Student: The target is an anti-sigma factor from Gordonia, or possibly one domain of it.

Target sequence: MDSDVVELSVEAVSGRIAVVRNLVEAVLLAEDFGLDTIADVKIGVDEACTQLVAAAPPRARLRLHLTTGAEYARVTVCCDIDGDDLDQTGFGWYVITSVADDADIAYLDGTHGREARITMTAHRD

Starting binder, a 67-residue minibinder: SRRERLLRAVHEYYLRKYGITNPIWAHLLRRVLEKAIREGVITQEDFDELVRQFMVFKRERSGDLAQ

Predicted structure:
Amino acid sequence: MDSDVVELSVEAVSGRIAVVRNLVEAVLLAEDFGLDTIADVKIGVDEACTQLVAAAPPRARLRLHLTTGAEYARVTVCCDIDGDDLDQTGFGWYVITSVADDADIAYLDGTHGREARITMTAHRD
Amino acid sequence: SRRERLLRAVHEYYLRKYGITNPIWAHLLRRVLEKAIREGVITQEDFDELVRQFMVFKRERSGDLAQ
Repeated sequence: MDSDVVELSVEAVSGRIAVVRNLVEAVLLAEDFGLDTIADVKIGVDEACTQLVAAAPPRARLRLHLTTGAEYARVTVCCDIDGDDLDQTGFGWYVITSVADDADIAYLDGTHGREARITMTAHRD
Repeated sequence: SRRERLLRAVHEYYLRKYGITNPIWAHLLRRVLEKAIREGVITQEDFDELVRQFMVFKRERSGDLAQ
């Protein structure tokens, strides 16, 4: 109980991204984050989920891990992916890095390819 | 040019992802363009013009109060 952690798992499909975005907003509002920071995180999460869904194999799950603290929020969104690394040269990544204080992609080995994890940090305003 | 590619990408992203009625679009536009200014891709004049255009459009469509 030393940190507030919220976890969510949904189908990795476009129709579920709004659920993820709305949960993030609700949690950050409850933790008294400023509206600009909340907007930043919503935008970043929406784009991260979009990229993960586009890369996901059939029946993959989109999983979110949100941690809030005194100075910042940290969001990790992950999903199994098929094929190549996510595109960090595209405009989607540019959006994420425009709204996040820090953002990173990590890959973990899996049975049928890899799991991509996008982590973003947003500072409390 | 880098400027032209960025502005095209912003337009395509706007049309594809959020649509013209999404209330957070103004915030996204500001953040992206602020980064582009820091990187020297666009000028402050470009930024002011785009933000002004978006803020007028947002008020007409969403009824939001101006910032």

What is the site like?

Tutor: It is helical, with acidic D36, D40, D46 and E47 alongside hydrophobic I43, F91, Y94 and V95. All structures and effects on binding here are computed estimates, untested by experiment.

Student: Each variant mutates the binder that is best at that point. What about L6F+H27N+E39N? L6 grazes target F91 and Y94, while in helix 2, H27 hydrogen-bonds to target D40 and E39 to Y94.

Tutor: A large predicted loss, with no reliable pose. The shorter asparagines may miss those partners, but the three mutations cannot be separated.

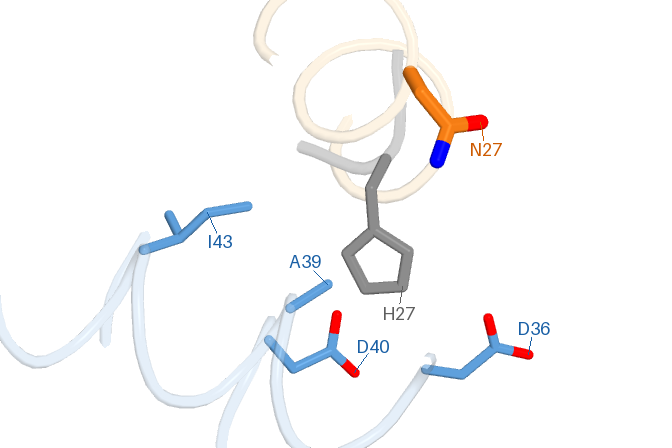
H27N near target D36, A39, D40 and I43, with the old side chain gray, the new one orange and target residues blue. In every panel, a dashed line is a polar contact in that particular model; only those that persist from model to model count as bonds in the text.

Student: And V10A+F57Y? V10 in helix 1 rests against target F91; F57 in helix 3 has no stable contact.

Tutor: Predicted binding is much weaker, and the binder cannot be placed with confidence. Alanine may cover F91 too poorly.

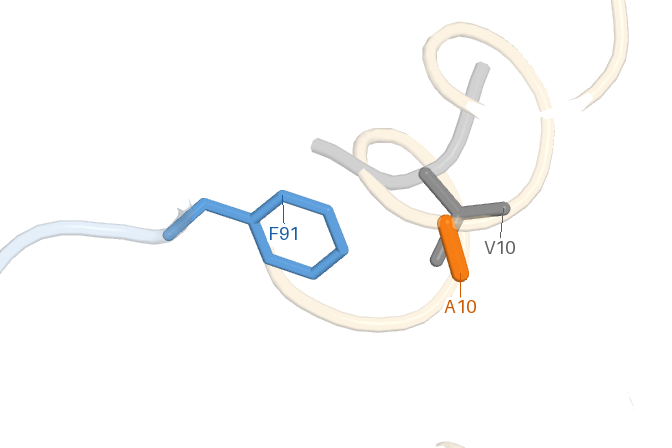
V10A beside target F91.

Student: Y18W+R31H? Y18 in helix 1 has no regular partner. R31 in helix 2 forms a salt bridge with target D40 and touches V99.

Tutor: The calculation strongly disfavors it and finds no dependable pose. Histidine, shorter and mostly uncharged, probably cannot replace that salt bridge.

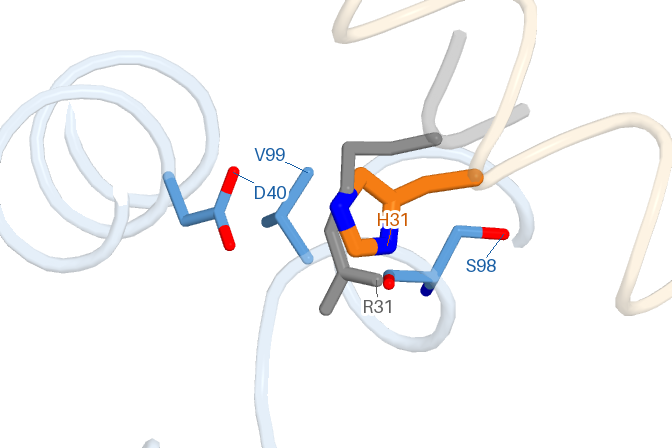
R31H with target D40, S98 and V99.

Student: What about Y18R+F57Y, where neither old residue holds a contact?

Tutor: A large predicted gain makes this the best design so far, and both mutations carry forward. Neither new residue makes a stable contact, though binder R31 now touches target S98. The contacts leave a gain this size unexplained.

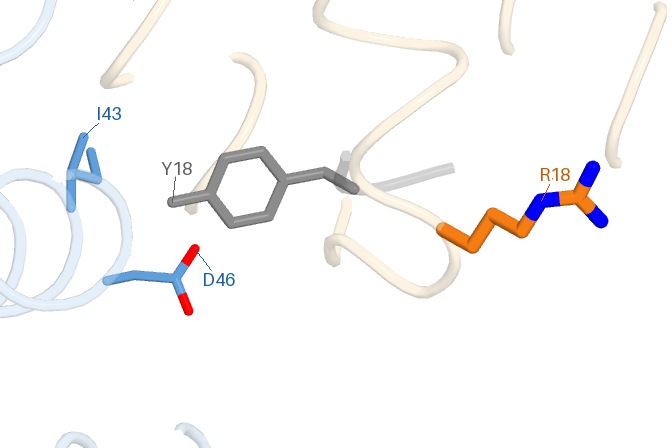
Y18R with target I43 and D46.

Student: L28I+A36T changes helix 2, where L28 lies against target I43 and V95, and A36 has a backbone hydrogen bond with Y94.

Tutor: Predicted affinity is far lower, with no trustworthy pose. Both new side chains branch near the backbone, which may strain the helix or its fit.

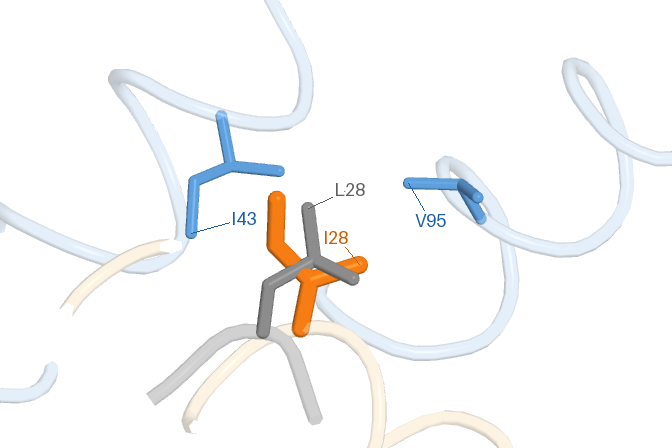
L28I with target I43 and V95.

Student: A9N+H27Y? A9 touches target F91; H27 touches D36 and A39 and hydrogen-bonds to D40.

Tutor: This is predicted to impair binding greatly. N9 still meets F91, and Y27 keeps the D40 bond while adding I43 and a bond to the D36 backbone. Binder R31 loses target S98, but the contacts hardly account for the loss.

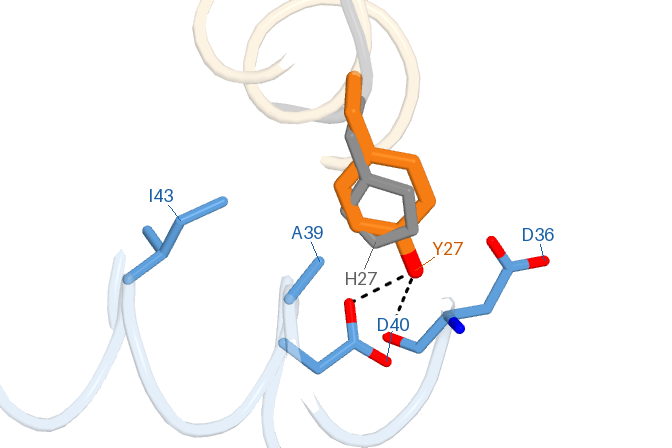
H27Y among target D36, A39, D40 and I43.

Student: R3K+I42S+D64S alters helix 1, a loop and helix 3. None of the old residues has a lasting contact.

Tutor: Predicted binding is stronger, so all three join the best design so far. S64 hydrogen-bonds to target D46 and makes a backbone hydrogen bond with R21. The pose shifts: helix 1 gives up contacts with target F91 and E47, while binder L50 meets Y94 and Q53 meets F91. Closer engagement of helix 3 may explain the gain, though no single mutation can be credited.

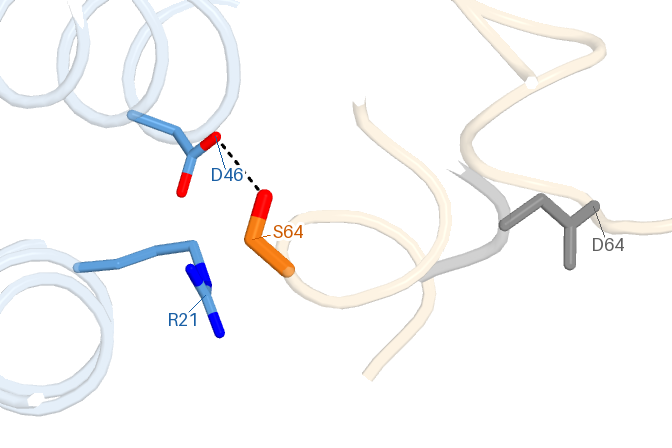
D64S with target R21 and D46, the old binder superimposed on the new pose.

Student: R18Y+S64D+L65A? R18 has no regular partner, S64 has those two bonds, and L65 touches target I43 and D46.

Tutor: Predicted affinity is about the same, so the best design so far stays. None of the new residues holds a contact, which suggests the contacts at the tip of helix 3 are dispensable.

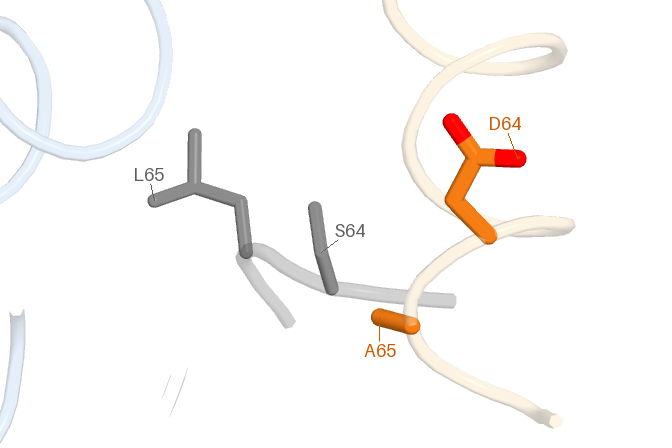
L65A and S64D, with the old binder overlaid on the new pose.

Student: H27Y+K35M? H27 still bonds to target D40, and K35 in helix 2 lies along Y94, T97 and S98.

Tutor: That is a predicted loss. Y27 again adds target I43 and the D36 backbone, while M35 loses T97. Binder E39 gains a bond to Y94, but I24 leaves target A39 and I43. Both tyrosine variants at 27 fare poorly, so the larger ring may disturb how the helix sits.

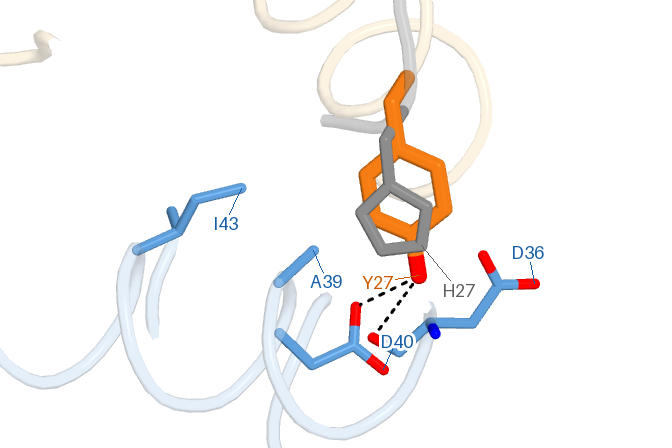
H27Y with target D36, A39, D40 and I43.

Student: R30K+S64D? R30 only brushes target D36, and S64 bonds to R21 and D46.

Tutor: Predicted binding is essentially unchanged. K30 has no stable contact, and D64 keeps only the backbone bond with R21. The serine's bond to D46 again seems optional.

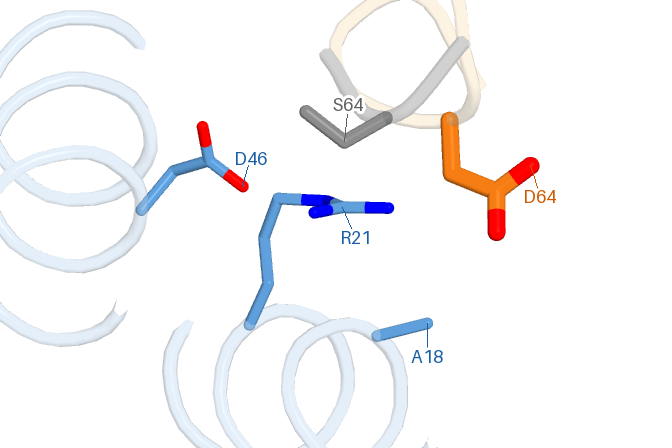
S64D near target A18, R21 and D46.

Student: A9E+R31K+Y57F? A9 is now off the interface. R31 pairs with target D40, touches V99 and bonds to the S98 backbone. Y57 now bonds to E47 and lies against F91 and V95.

Tutor: The calculation rates it about equal. E9 makes no stable contact. K31 keeps the salt bridge without the backbone bond, and F57 keeps the packing without the E47 bond. The charge and the ring appear to matter more than those hydrogen bonds.

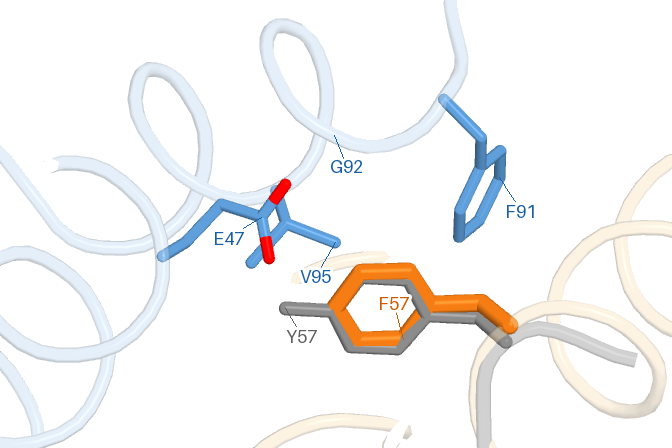
Y57F with target E47, F91, G92 and V95.

Student: L28F+R31K? L28 sits against target I43 and V95, and R31 spans D40, S98 and V99.

Tutor: Predicted affinity is lower. F28 also reaches target V99, K31 keeps only its salt bridge, and binder I24 loses A39 and I43, although new polar contacts form elsewhere. Since K31 was just tolerated, the bulk of phenylalanine is the likelier cause.

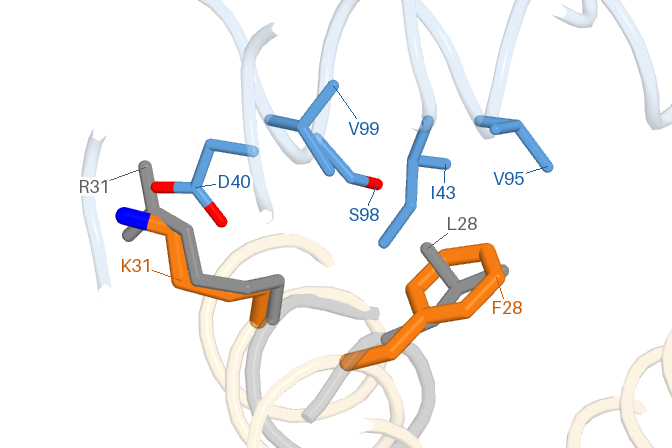
R31K and L28F with target D40, I43, V95, S98 and V99.

Student: I24T+L65V? I24 in helix 2 touches target A39 and I43; L65 touches I43 and D46.

Tutor: There is no clear change in predicted binding. Both smaller residues retain only I43, which apparently suffices at these edges.

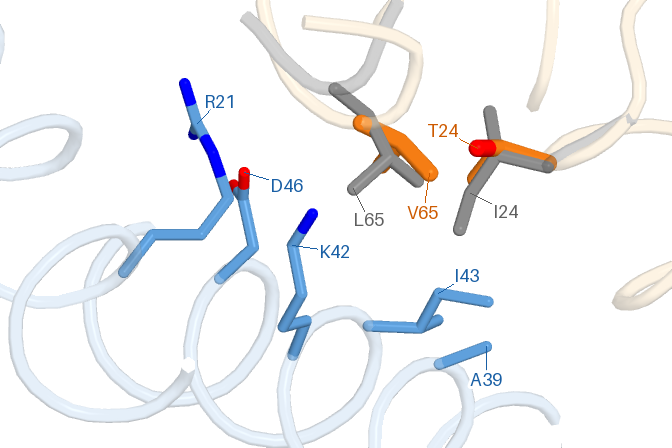
L65V and I24T with target R21, A39, K42, I43 and D46.

Student: R31I+K35L+Y57K? R31 pairs with target D40, K35 runs along Y94, T97 and S98, and Y57 covers E47, F91 and V95.

Tutor: The predicted loss is large, and no convincing pose emerges. Isoleucine cannot form the salt bridge, and lysine at 57 replaces a ring with a charge beside hydrophobic residues. Any of the three mutations could contribute.

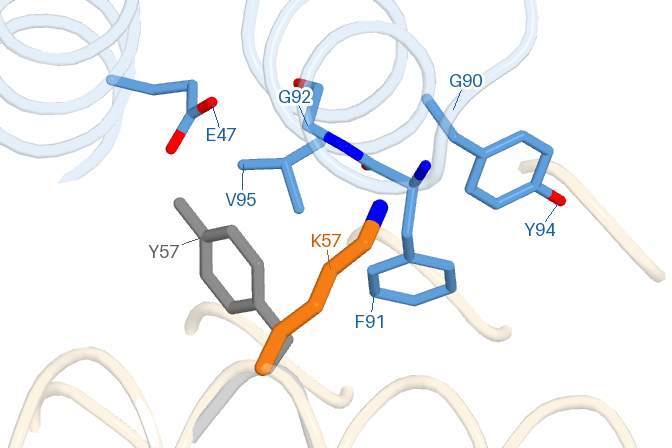
Y57K overlaid on the earlier pose, with target E47, G90, F91, G92, Y94 and V95.

Student: V32Y+S64Q? V32 in helix 2 contacts target F91, and S64 bonds to R21 and D46.

Tutor: It is strongly disfavored by the calculation. Y32 touches target F91 and Y94, and Q64 bonds to D46 and T50, but binder L50 loses Y94 and R31 its packing against S98. As position 64 tolerates aspartate, crowding by tyrosine is the more plausible cause.

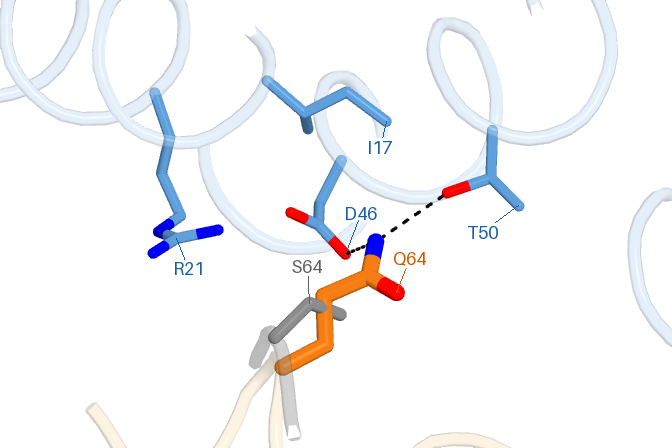
S64Q with target I17, R21, D46 and T50.

Student: R31W+L50I? R31 has its salt bridge to target D40, and L50 in helix 3 rests on F91 and Y94.

Tutor: Predicted binding is far weaker. W31 hydrogen-bonds to D40 without pairing charges, I50 only skims F91, and binder I24 loses its contacts. Lost charge and looser packing may both count.

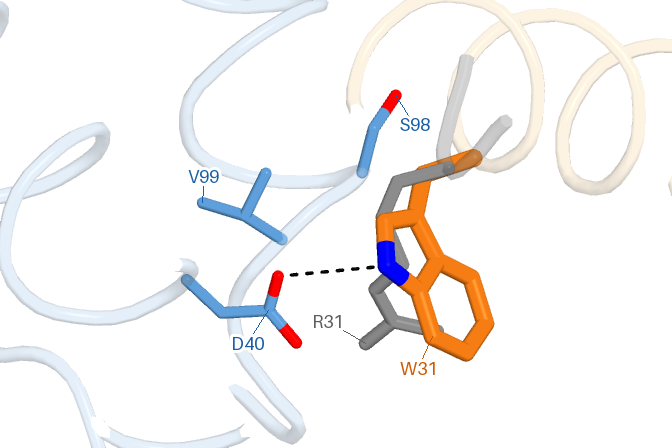
R31W with target D40, S98 and V99.

Student: V32D+R61Q? V32 touches target F91, and R61 in helix 3 forms a salt bridge with E47.

Tutor: This is predicted to impair binding severely, leaving no reliable pose. Likely reasons are a negative charge against an aromatic surface and the removal of a charge pair.

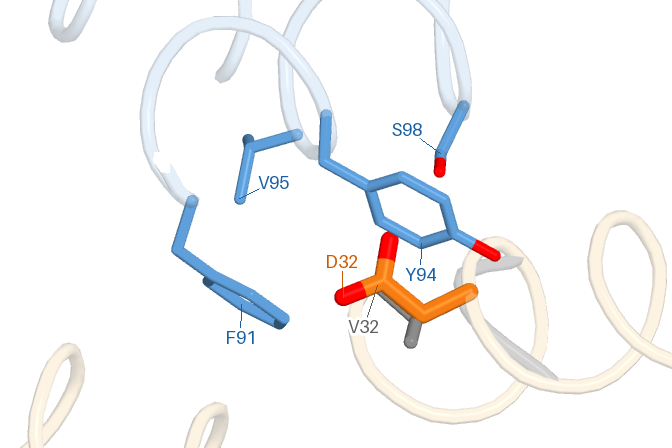
V32D overlaid on the earlier pose, with target F91, Y94, V95 and S98.

Student: E45A+R52E+Y57F? In helix 3, E45 and R52 have no lasting contacts, while Y57 bonds to target E47 and touches F91 and V95.

Tutor: Predicted affinity stays about level. A45 and E52 remain off the interface, and F57 keeps the packing, again suggesting that the hydroxyl is unnecessary in this pose.

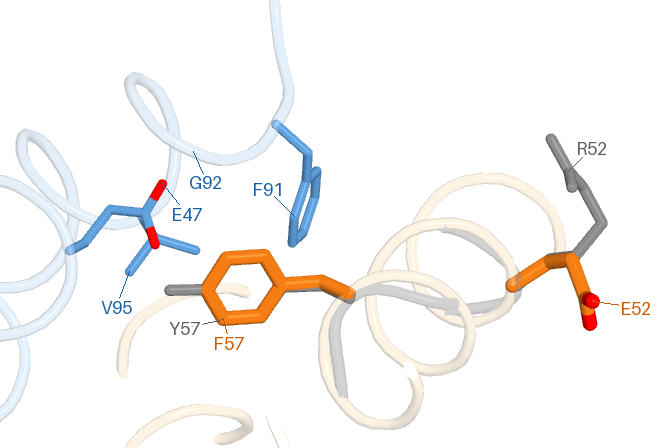
Y57F and R52E, with target E47, F91, G92 and V95.

Student: Which design is best overall?

Tutor: The one carrying R3K+Y18R+I42S+F57Y+D64S. Its modeled interface is confident, and its predicted binding is much stronger than the starting binder's.

Final sequence: SRKERLLRAVHEYYLRKRGITNPIWAHLLRRVLEKAIREGVSTQEDFDELVRQFMVYKRERSGSLAQ

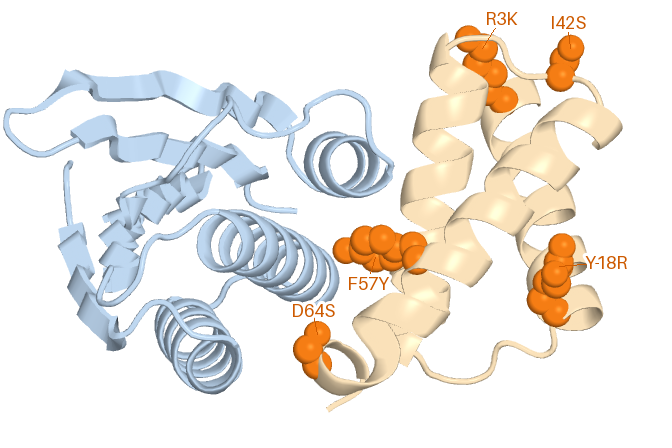
The final complex, target pale blue and binder pale orange, with side chains that differ from the start as orange spheres.

Student: What does this target want from a binder?

Tutor: The predictions favor helices 2 and 3 presenting closely fitted hydrophobic residues flanked by positive charges. Binder L28, V32, L50 and F54, with tyrosine or phenylalanine at 57, cover target I43, F91, Y94 and V95. Arginine or lysine at binder position 31 pairs with target D40, and R61 with E47. H27 also bonds to D40, and K35 lies along Y94, T97 and S98. Binder positions 24, 64 and 65 allow some change.

The calculation disfavors variants with larger rings at binder 27, 28 or 32, a charge at 32 or 57, or no positive charge at 31 or 61. Those mutations always come with others, so each individual lesson is an inference.